# Fitting a minibinder to a replication protein A 14 kDa subunit-like protein

A strip of nonpolar side chains bordered by charges poses two problems at once: a binder has to cover the greasy middle, and it has to leave the charged groups with either water or a partner. Such a strip runs along a helix and its flanking loops in our target, a replication protein A 14 kDa subunit-like protein from Deuterostomia. The binder has 64 residues and three helices. All structures and binding effects here are computed estimates that experiments would have to confirm.

Target sequence: MAEGQANPRVNASMLPRYEGCLVNLLGKVKSVDQNGTSFVLTSTDNIDIEILLPESLEDSVEGITEVIGSVCPNPRQINCHQYVNHGDIDMDLSLYDEAVKLSHEHEKFFPIMKTNSDNQ

Starting binder: SELEIFLRKADKLFRKWQEKAKGDEEKMETAIKALRQVLVEPLIPELQDIVENIIERVAKEVRQ

Backbone model:
């Protein structure tokens, strides 16, 4: 059984160490490009990340959104493979960010993170 | 040990969430789900029960 759903959860400040790797970034949608080919996600650490889509959006994307994608050479951009739009759920993003930071502070207890961070 | 430091910080973090969600069952359920996704699901299996017990203990204290 593949571990395909276990991408490391990150905040925006961590993205430079994950260039070319799949990550799970949670945030709140700030804006959607006029053509629907990208949107801006404000991360749990309050940094705007551009989410690049392979095809134009067919559905609206608003509110709290999880993005699974590969980190671009520009670490403020992510090539989106998959996203989950949660909408206007009442989630404390600062506390989510604290949990994410804690997991990375103690990454030896979180094997998926070591695998991604050990890439060349 | 680093494990003891991690567990103490996890306990402190969840108690912080407990205080912010005080009296709001839906907000607490959202917090518990998020904590499991971040701190339990990717955790090495040997430690998953330990962290889950912290989450459950703190959640029970809120309901009392």
């Amino acid at each position: 059984m593949a571990e395909g759903q276990a991408n490391p959860r990150v905040n925006a400040s961590m993205l430079p160490r994950y260039e070319g790797c799949l990550v799970n970034l949670l945030g709140k949608v700030k804006s959607v490009d006029q053509n629907g080919t990208s949107f801006v996600l404000t991360s749990t650490d309050n940094i705007d990340i551009e989410i690049l889509l392979p095809e134009s959006l067919e559905d609206s994307v608003e509110g709290i959104t999880e993005v699974i994608g590969s980190v671009c050479p520009n670490p403020r951009q992510i090539n989106c493979h998959q996203y989950v739009n949660h909408g206007d759920i009442d989630m404390d993003l600062s506390l989510y960010d604290e949990a994410v930071k804690l997991s990375h502070e103690h990454e030896k207890f979180f094997p998926i993170m070591k695998t991604n961070s050990d890439n060349q | 040990s680093e494990l003891e430091i991690f567990l103490r910080k996890a306990d402190k973090l969840f108690r912080k969430w407990q205080e912010k969600a005080k009296g709001d069952e839906e907000k607490m359920e959202t917090a518990i789900k998020a904590l499991r996704q971040v701190l339990v699901e990717p955790l090495i299996p040997e430690l998953q029960d330990i962290v889950e017990n912290i989450i459950e203990r703190v959640a029970k204290e809120v309901r009392q």

At the outset, binder Phe6, Leu13 and Trp17 in helix 1, with Val38 and Leu39 in helix 2, cover the strip from target Leu95 to Phe110. The binder loop after helix 2 lies against target Phe109, Phe110 and Pro111. Each variant is made from, and compared with, the best design so far, called the reference.

## Helix 2 and positions outside the interface

The first mutation is Thr30Ile, in helix 2, where the binder's threonine rests against target Met91. Swapped into the starting design, it is predicted to boost binding, and this variant becomes the reference. Ile30 keeps the Met91 contact and also reaches target Ile89. Replacing a hydroxyl with a larger hydrocarbon group probably suits these nonpolar loop residues.

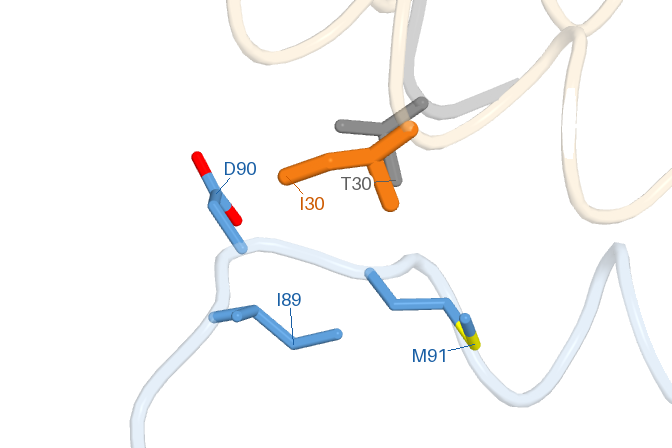
Thr30Ile beside target Ile89, Asp90 and Met91, with the old side chain in gray, the new one in orange and target residues in blue. Each close-up shows one of several predicted models, with close polar atoms joined by dashes; the discussion ignores those that don't recur across predictions.

Gln18Ile in helix 1 comes together with Glu61Asp in helix 3. Neither original residue has a lasting contact with the target. For this variant, the predicted strength of binding grows, and both mutations join Ile30 in the reference.

The new side chains also stay off the target, but contacts shift elsewhere. Binder Trp17 now touches target Asp92, binder Leu39 meets target Leu102, and binder Ile30 trades target Ile89 for Asp90, while binder Lys20 leaves target Leu95. The helices may be settling differently, but the contacts offer no direct explanation, and neither mutation can take the credit alone.

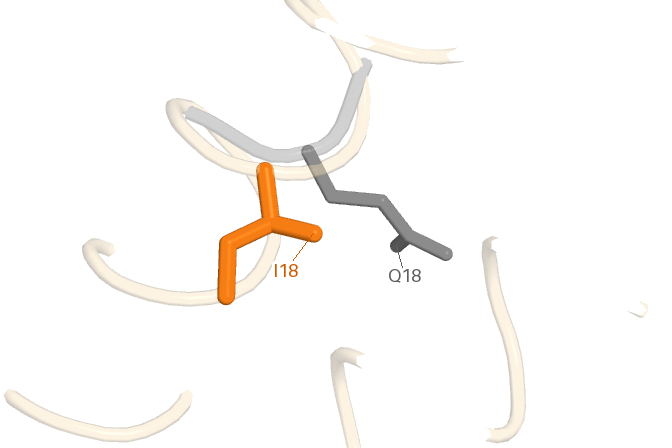
Gln18Ile on the binder, with no target residue near enough to draw.

## The charged rim and the binder loop

Lys9Asn changes a helix 1 lysine that lies on target Leu102 and forms a salt bridge with target Glu105. In the model, the variant binds about as well as the reference, which stays unchanged. Asn9 still touches Leu102 but has no salt bridge, and binder Glu2 stops packing against target His106. An exposed ion pair like this may be worth little, since water solvates both charges well.

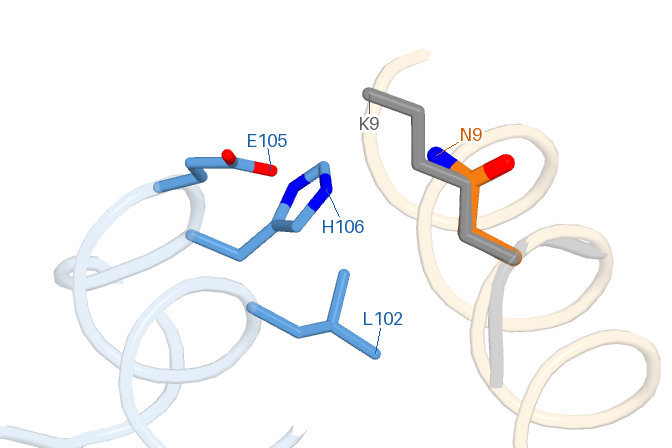
Lys9Asn with target Leu102, Glu105 and His106.

Glu41Tyr and Leu43Trp put two aromatic residues into the binder loop, where Glu41 only grazes target Gly4 and Leu43 sits against target Phe109 and Phe110. Introduced into the reference, the pair impairs predicted binding and is dropped. Trp43 touches both phenylalanines, while Tyr41 finds no stable partner. Binder Leu47 loses target Phe109, binder Ala34 loses target Tyr96, and binder Gln37 switches from packing to hydrogen bonding with target Arg9. The added bulk may disturb the wider fit, though either mutation could be responsible.

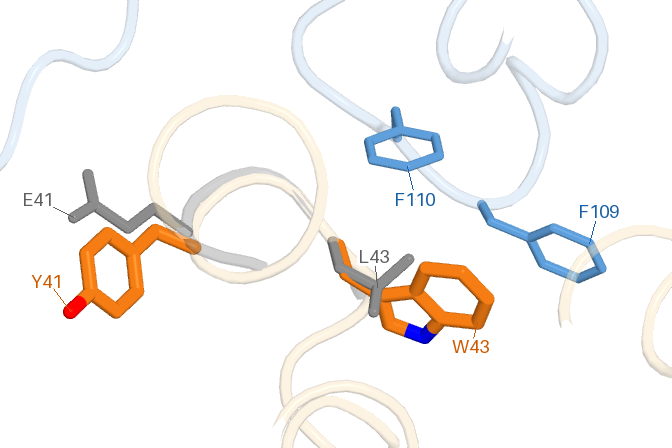
Leu43Trp and Glu41Tyr, shown with target Phe109 and Phe110.

Ile44Pro is paired with Asp61Glu, which restores the starting residue at a position off the interface. Binder Ile44 touches target Phe109 and Pro111 and makes a backbone-to-backbone hydrogen bond with Phe109. The computed strength of binding persists, and the reference is kept. Pro44 retains only Pro111, and Glu61 remains out of contact. Proline has no backbone NH to donate, which could explain the missing hydrogen bond, but the contacts do not explain why its loss is tolerated.

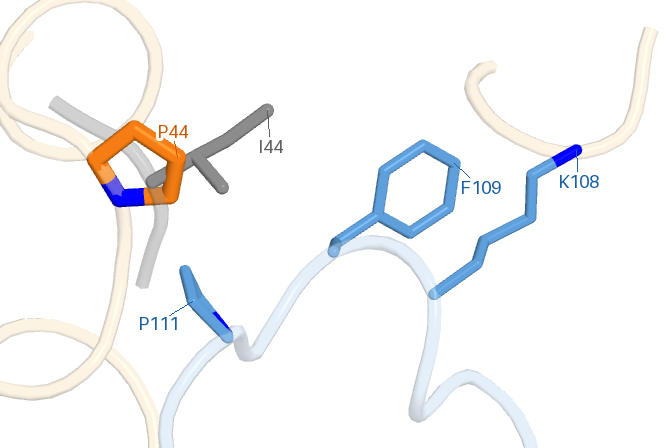
Ile44Pro next to target Lys108, Phe109 and Pro111.

## Along the target helix

Lys27His and Ala34Ile both fall in binder helix 2, where Lys27 leans on target Asp90 and Ala34 on target Tyr96. The variant is modelled as a compromised binder and is set aside. His27 stays against Asp90 and adds a hydrogen bond, and Ile34 reaches target Met91 as well as Tyr96. However, binder Trp17 loses target Asp92 and binder Ile30 loses Asp90. Binder Asp24 also ceases to sit near the like charge of Asp90, which ought to help. Crowding by isoleucine or removal of a positive charge beside an acidic loop might outweigh these gains, and the two cannot be separated here.

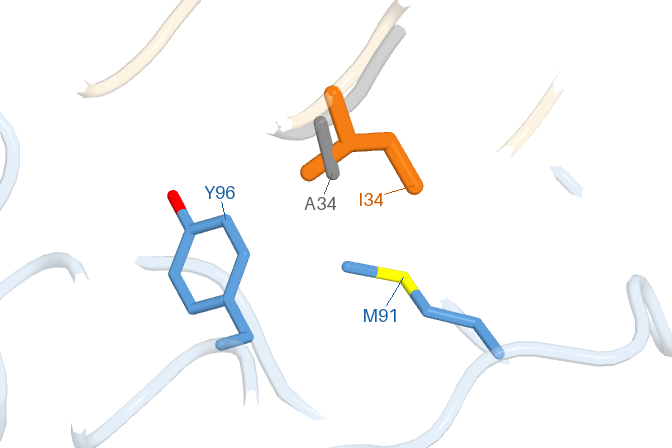
Ala34Ile with target Met91 and Tyr96.

Phe6Trp enlarges a helix 1 ring that nestles among target Leu102, His106, Phe109 and Phe110. Placed in the reference, it does not appreciably alter predicted binding and is not adopted. Trp6 keeps those neighbours and hydrogen bonds to the Leu102 backbone, and binder Pro42 picks up target Met113. Meanwhile, binder Glu2 loses its hydrogen bond to His106 and its packing against target Lys108 and Phe109. The gains and losses plausibly cancel.

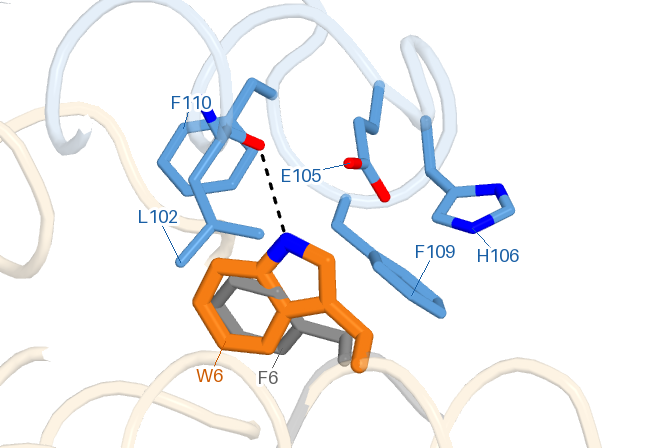
Phe6Trp among target Leu102, Glu105, His106, Phe109 and Phe110.

Leu13Val shortens a helix 1 side chain that covers target Glu98 and Ala99. Modelled binding strength holds steady, so leucine stays. Val13 touches only Ala99, but binder Lys16 now packs against Glu98 and binder Trp17 reaches target Met91. The neighbours seem able to make up for a slightly smaller residue.

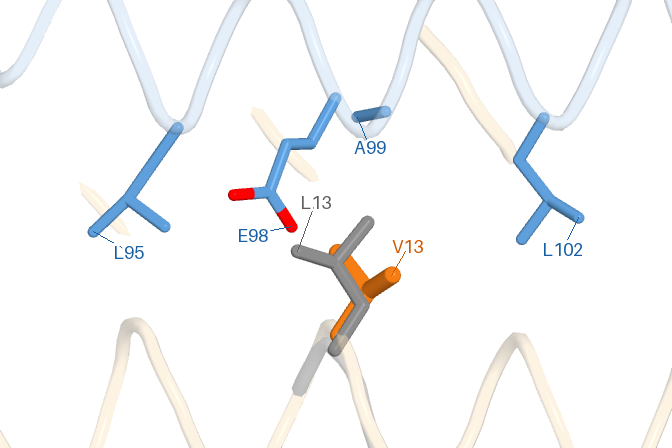
Leu13Val facing target Leu95, Glu98, Ala99 and Leu102.

Leu35Ala trims a helix 2 residue that just brushes target Ala99. The variant is predicted to behave like the reference and is not carried forward. Ala35 makes no regular target contact. Binder Trp17 exchanges target Asp92 for Ala99, binder Lys20 and Ile30 recover target Leu95 and Ile89 respectively, and binder Leu39 leaves target Leu102. The leucine's marginal contact probably contributes little.

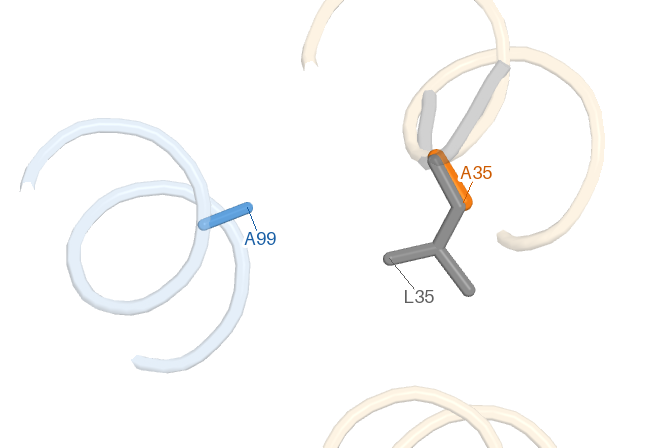
Leu35Ala near target Ala99.

Ile5Lys and Val38Ile combine a peripheral position with a central one. Binder Ile5 skims target His106, whereas binder Val38 sits against target Tyr96, Ala99 and Val100. Together the mutations leave expected binding much as it was, and neither is kept. Lys5 now rests on His106, and Ile38 has the same partners as valine. The site appears to accept an extra carbon at position 38 without offering it a new partner.

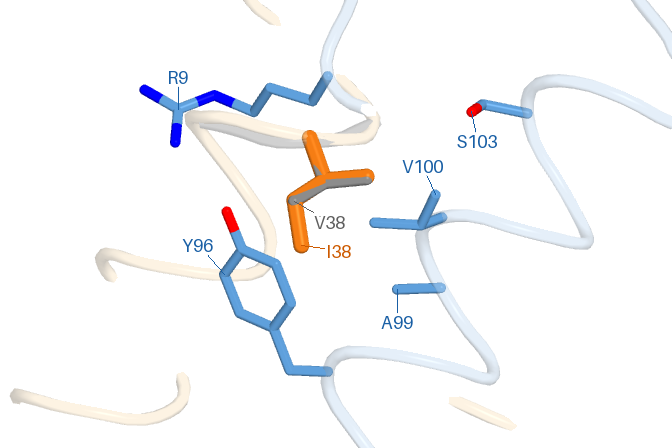
Val38Ile with target Arg9, Tyr96, Ala99, Val100 and Ser103.

## Around the target's paired phenylalanines

Leu35Thr and Leu43Ile replace the binder leucine at the fringe of target Ala99 and the one lying on target Phe109 and Phe110. Predicted binding strength is maintained, and the reference stands. Thr35 has no persistent target contact, while Ile43 still touches both rings. Binder Lys20 regains target Leu95, but binder Leu39 loses target Ala99, Leu102 and Phe110. Isoleucine seems a fair substitute in the loop; why the Leu39 losses cost so little is unclear.

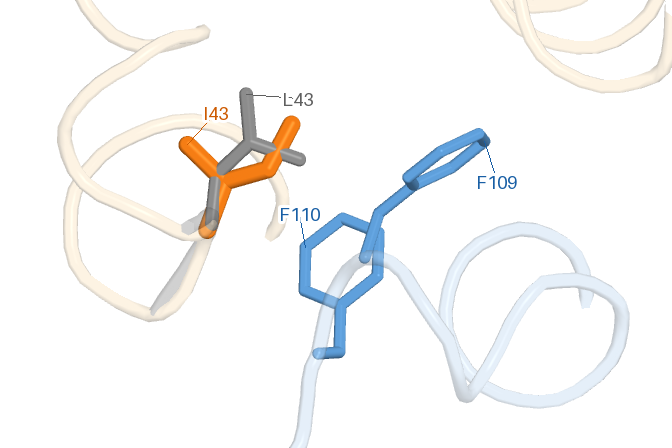
Leu43Ile against target Phe109 and Phe110.

Glu41Gln removes the charge from the binder loop residue that lightly touches target Gly4. The variant is computed to be an equivalent binder, so glutamate remains. Gln41 has no consistent partner on the target, which suggests that neither the charge nor the glancing contact matters much.

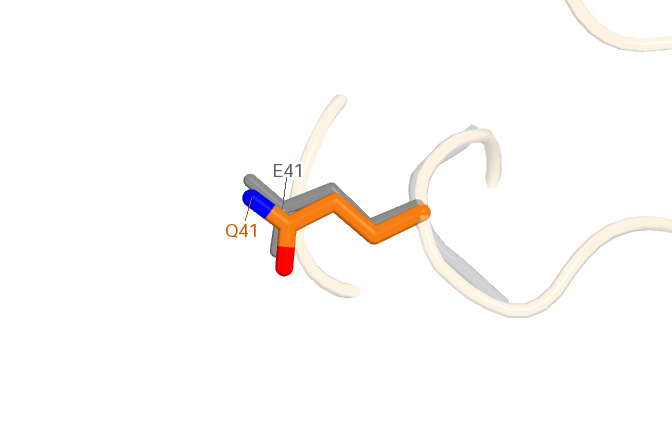
Glu41Gln in the binder loop, with no target residue within drawing range.

Ile44Trp returns to the binder residue that touches target Phe109 and Pro111 and hydrogen bonds to the Phe109 backbone. Swapped into the reference, it makes no clear difference to predicted binding and is not retained. Trp44 preserves all of these interactions and adds a hydrogen bond to the backbone of target Lys108. That bond may simply replace one with water, for little net gain.

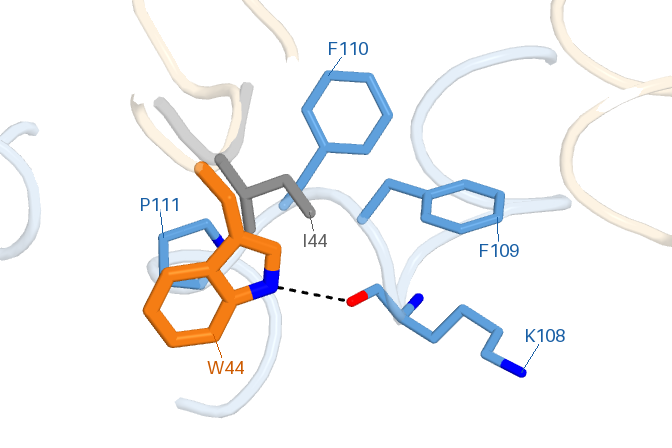
Ile44Trp beside target Lys108, Phe109, Phe110 and Pro111.

## Helix 1 and the binder loop

Leu13Trp places a large ring system where the binder's leucine meets target Glu98 and Ala99. For this variant, the predicted strength of binding shrinks, and the reference keeps Leu13. Trp13 touches target Leu95 and Glu98 but no longer Ala99. Binder Lys9 gains a hydrogen bond to target His106, while binder Glu2 stops packing on that histidine and binder Trp17 loses target Asp92. Leucine and valine both reach Ala99, so tryptophan is probably too large to settle in the same place.

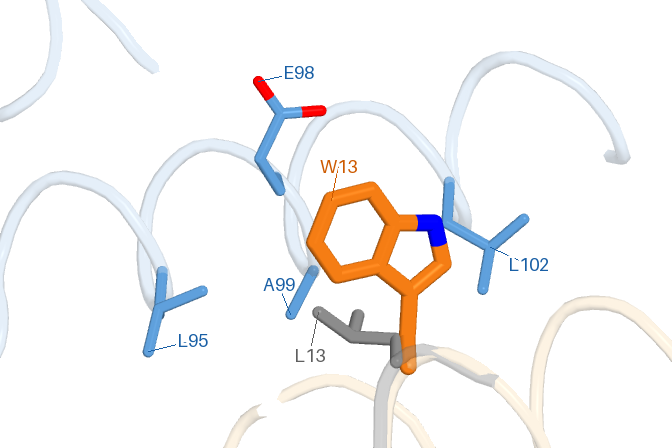
Leu13Trp facing target Leu95, Glu98, Ala99 and Leu102.

Leu43Ala cuts back the binder side chain that spans target Phe109 and Phe110. In the model, the variant is on a par with the reference and does not replace it. Ala43 touches only Phe110. Other binder residues also cover Phe109, which may be why a large side chain is dispensable here.

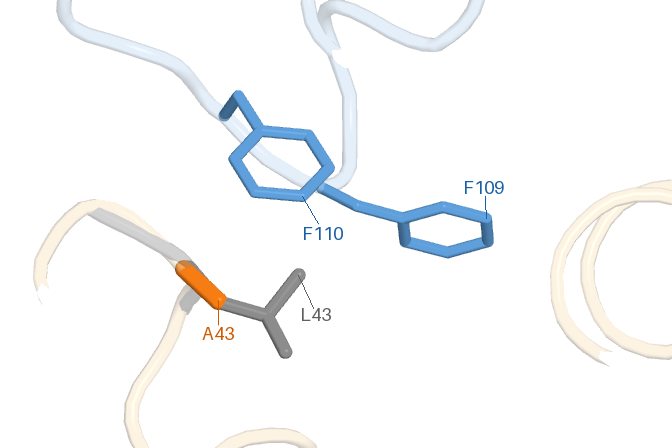
Leu43Ala with target Phe109 and Phe110.

Glu2Asp and Leu43Val shorten two binder side chains. Glu2, in helix 1, lies against target His106, Lys108 and Phe109, with a hydrogen bond to the histidine and a salt bridge to the lysine; Leu43 touches target Phe109 and Phe110. Made in the reference, the mutations leave predicted binding about the same and are not adopted. Asp2 loses His106 but keeps the rest, including the salt bridge, and Val43 still meets both rings. Enough of the original arrangement apparently survives.

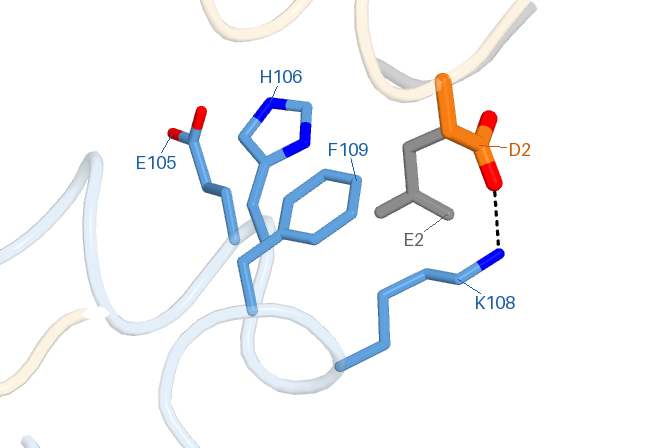
Glu2Asp near target Glu105, His106, Lys108 and Phe109.

## The whole interface

The best design carries Gln18Ile, Thr30Ile and Glu61Asp. It is predicted to bind far better than the starting design, and its interface is modelled with confidence.

Final binder: SELEIFLRKADKLFRKWIEKAKGDEEKMEIAIKALRQVLVEPLIPELQDIVENIIERVAKDVRQ

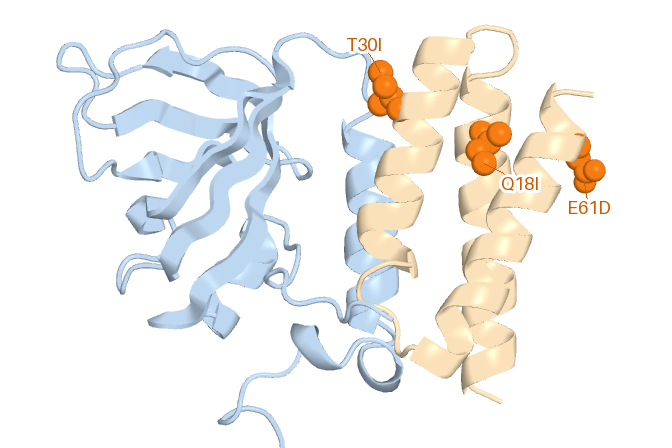
The final complex, with the target in pale blue, the binder in pale orange and the side chains that differ from the start as orange spheres.

The predictions favor a continuous nonpolar face made of well-fitted side chains. An aromatic residue at binder position 6 covers target Leu102, His106, Phe109 and Phe110. Medium aliphatic residues at binder positions 13 and 38 suit the surface around target Ala99, and isoleucine at 30, beside target Met91, is the only improvement traced to a single mutation. Binder Trp17 and Leu39 also lie on the strip, though neither is varied. Ile18 and Asp61 are favored as a pair, apparently through an indirect effect.

The edges are more forgiving. Binder position 43 accepts aliphatic residues from alanine to leucine, position 44 accepts isoleucine, proline or tryptophan, position 2 works with either acidic residue opposite target Lys108, and the salt bridge from position 9 is dispensable.

The predictions argue against tryptophan at binder position 13, against Tyr41 combined with Trp43, and against His27 combined with Ile34. No variant that adds a hydrogen bond improves modelled binding. What they favor is covering the target's nonpolar surface with side chains small enough to leave the surrounding packing intact.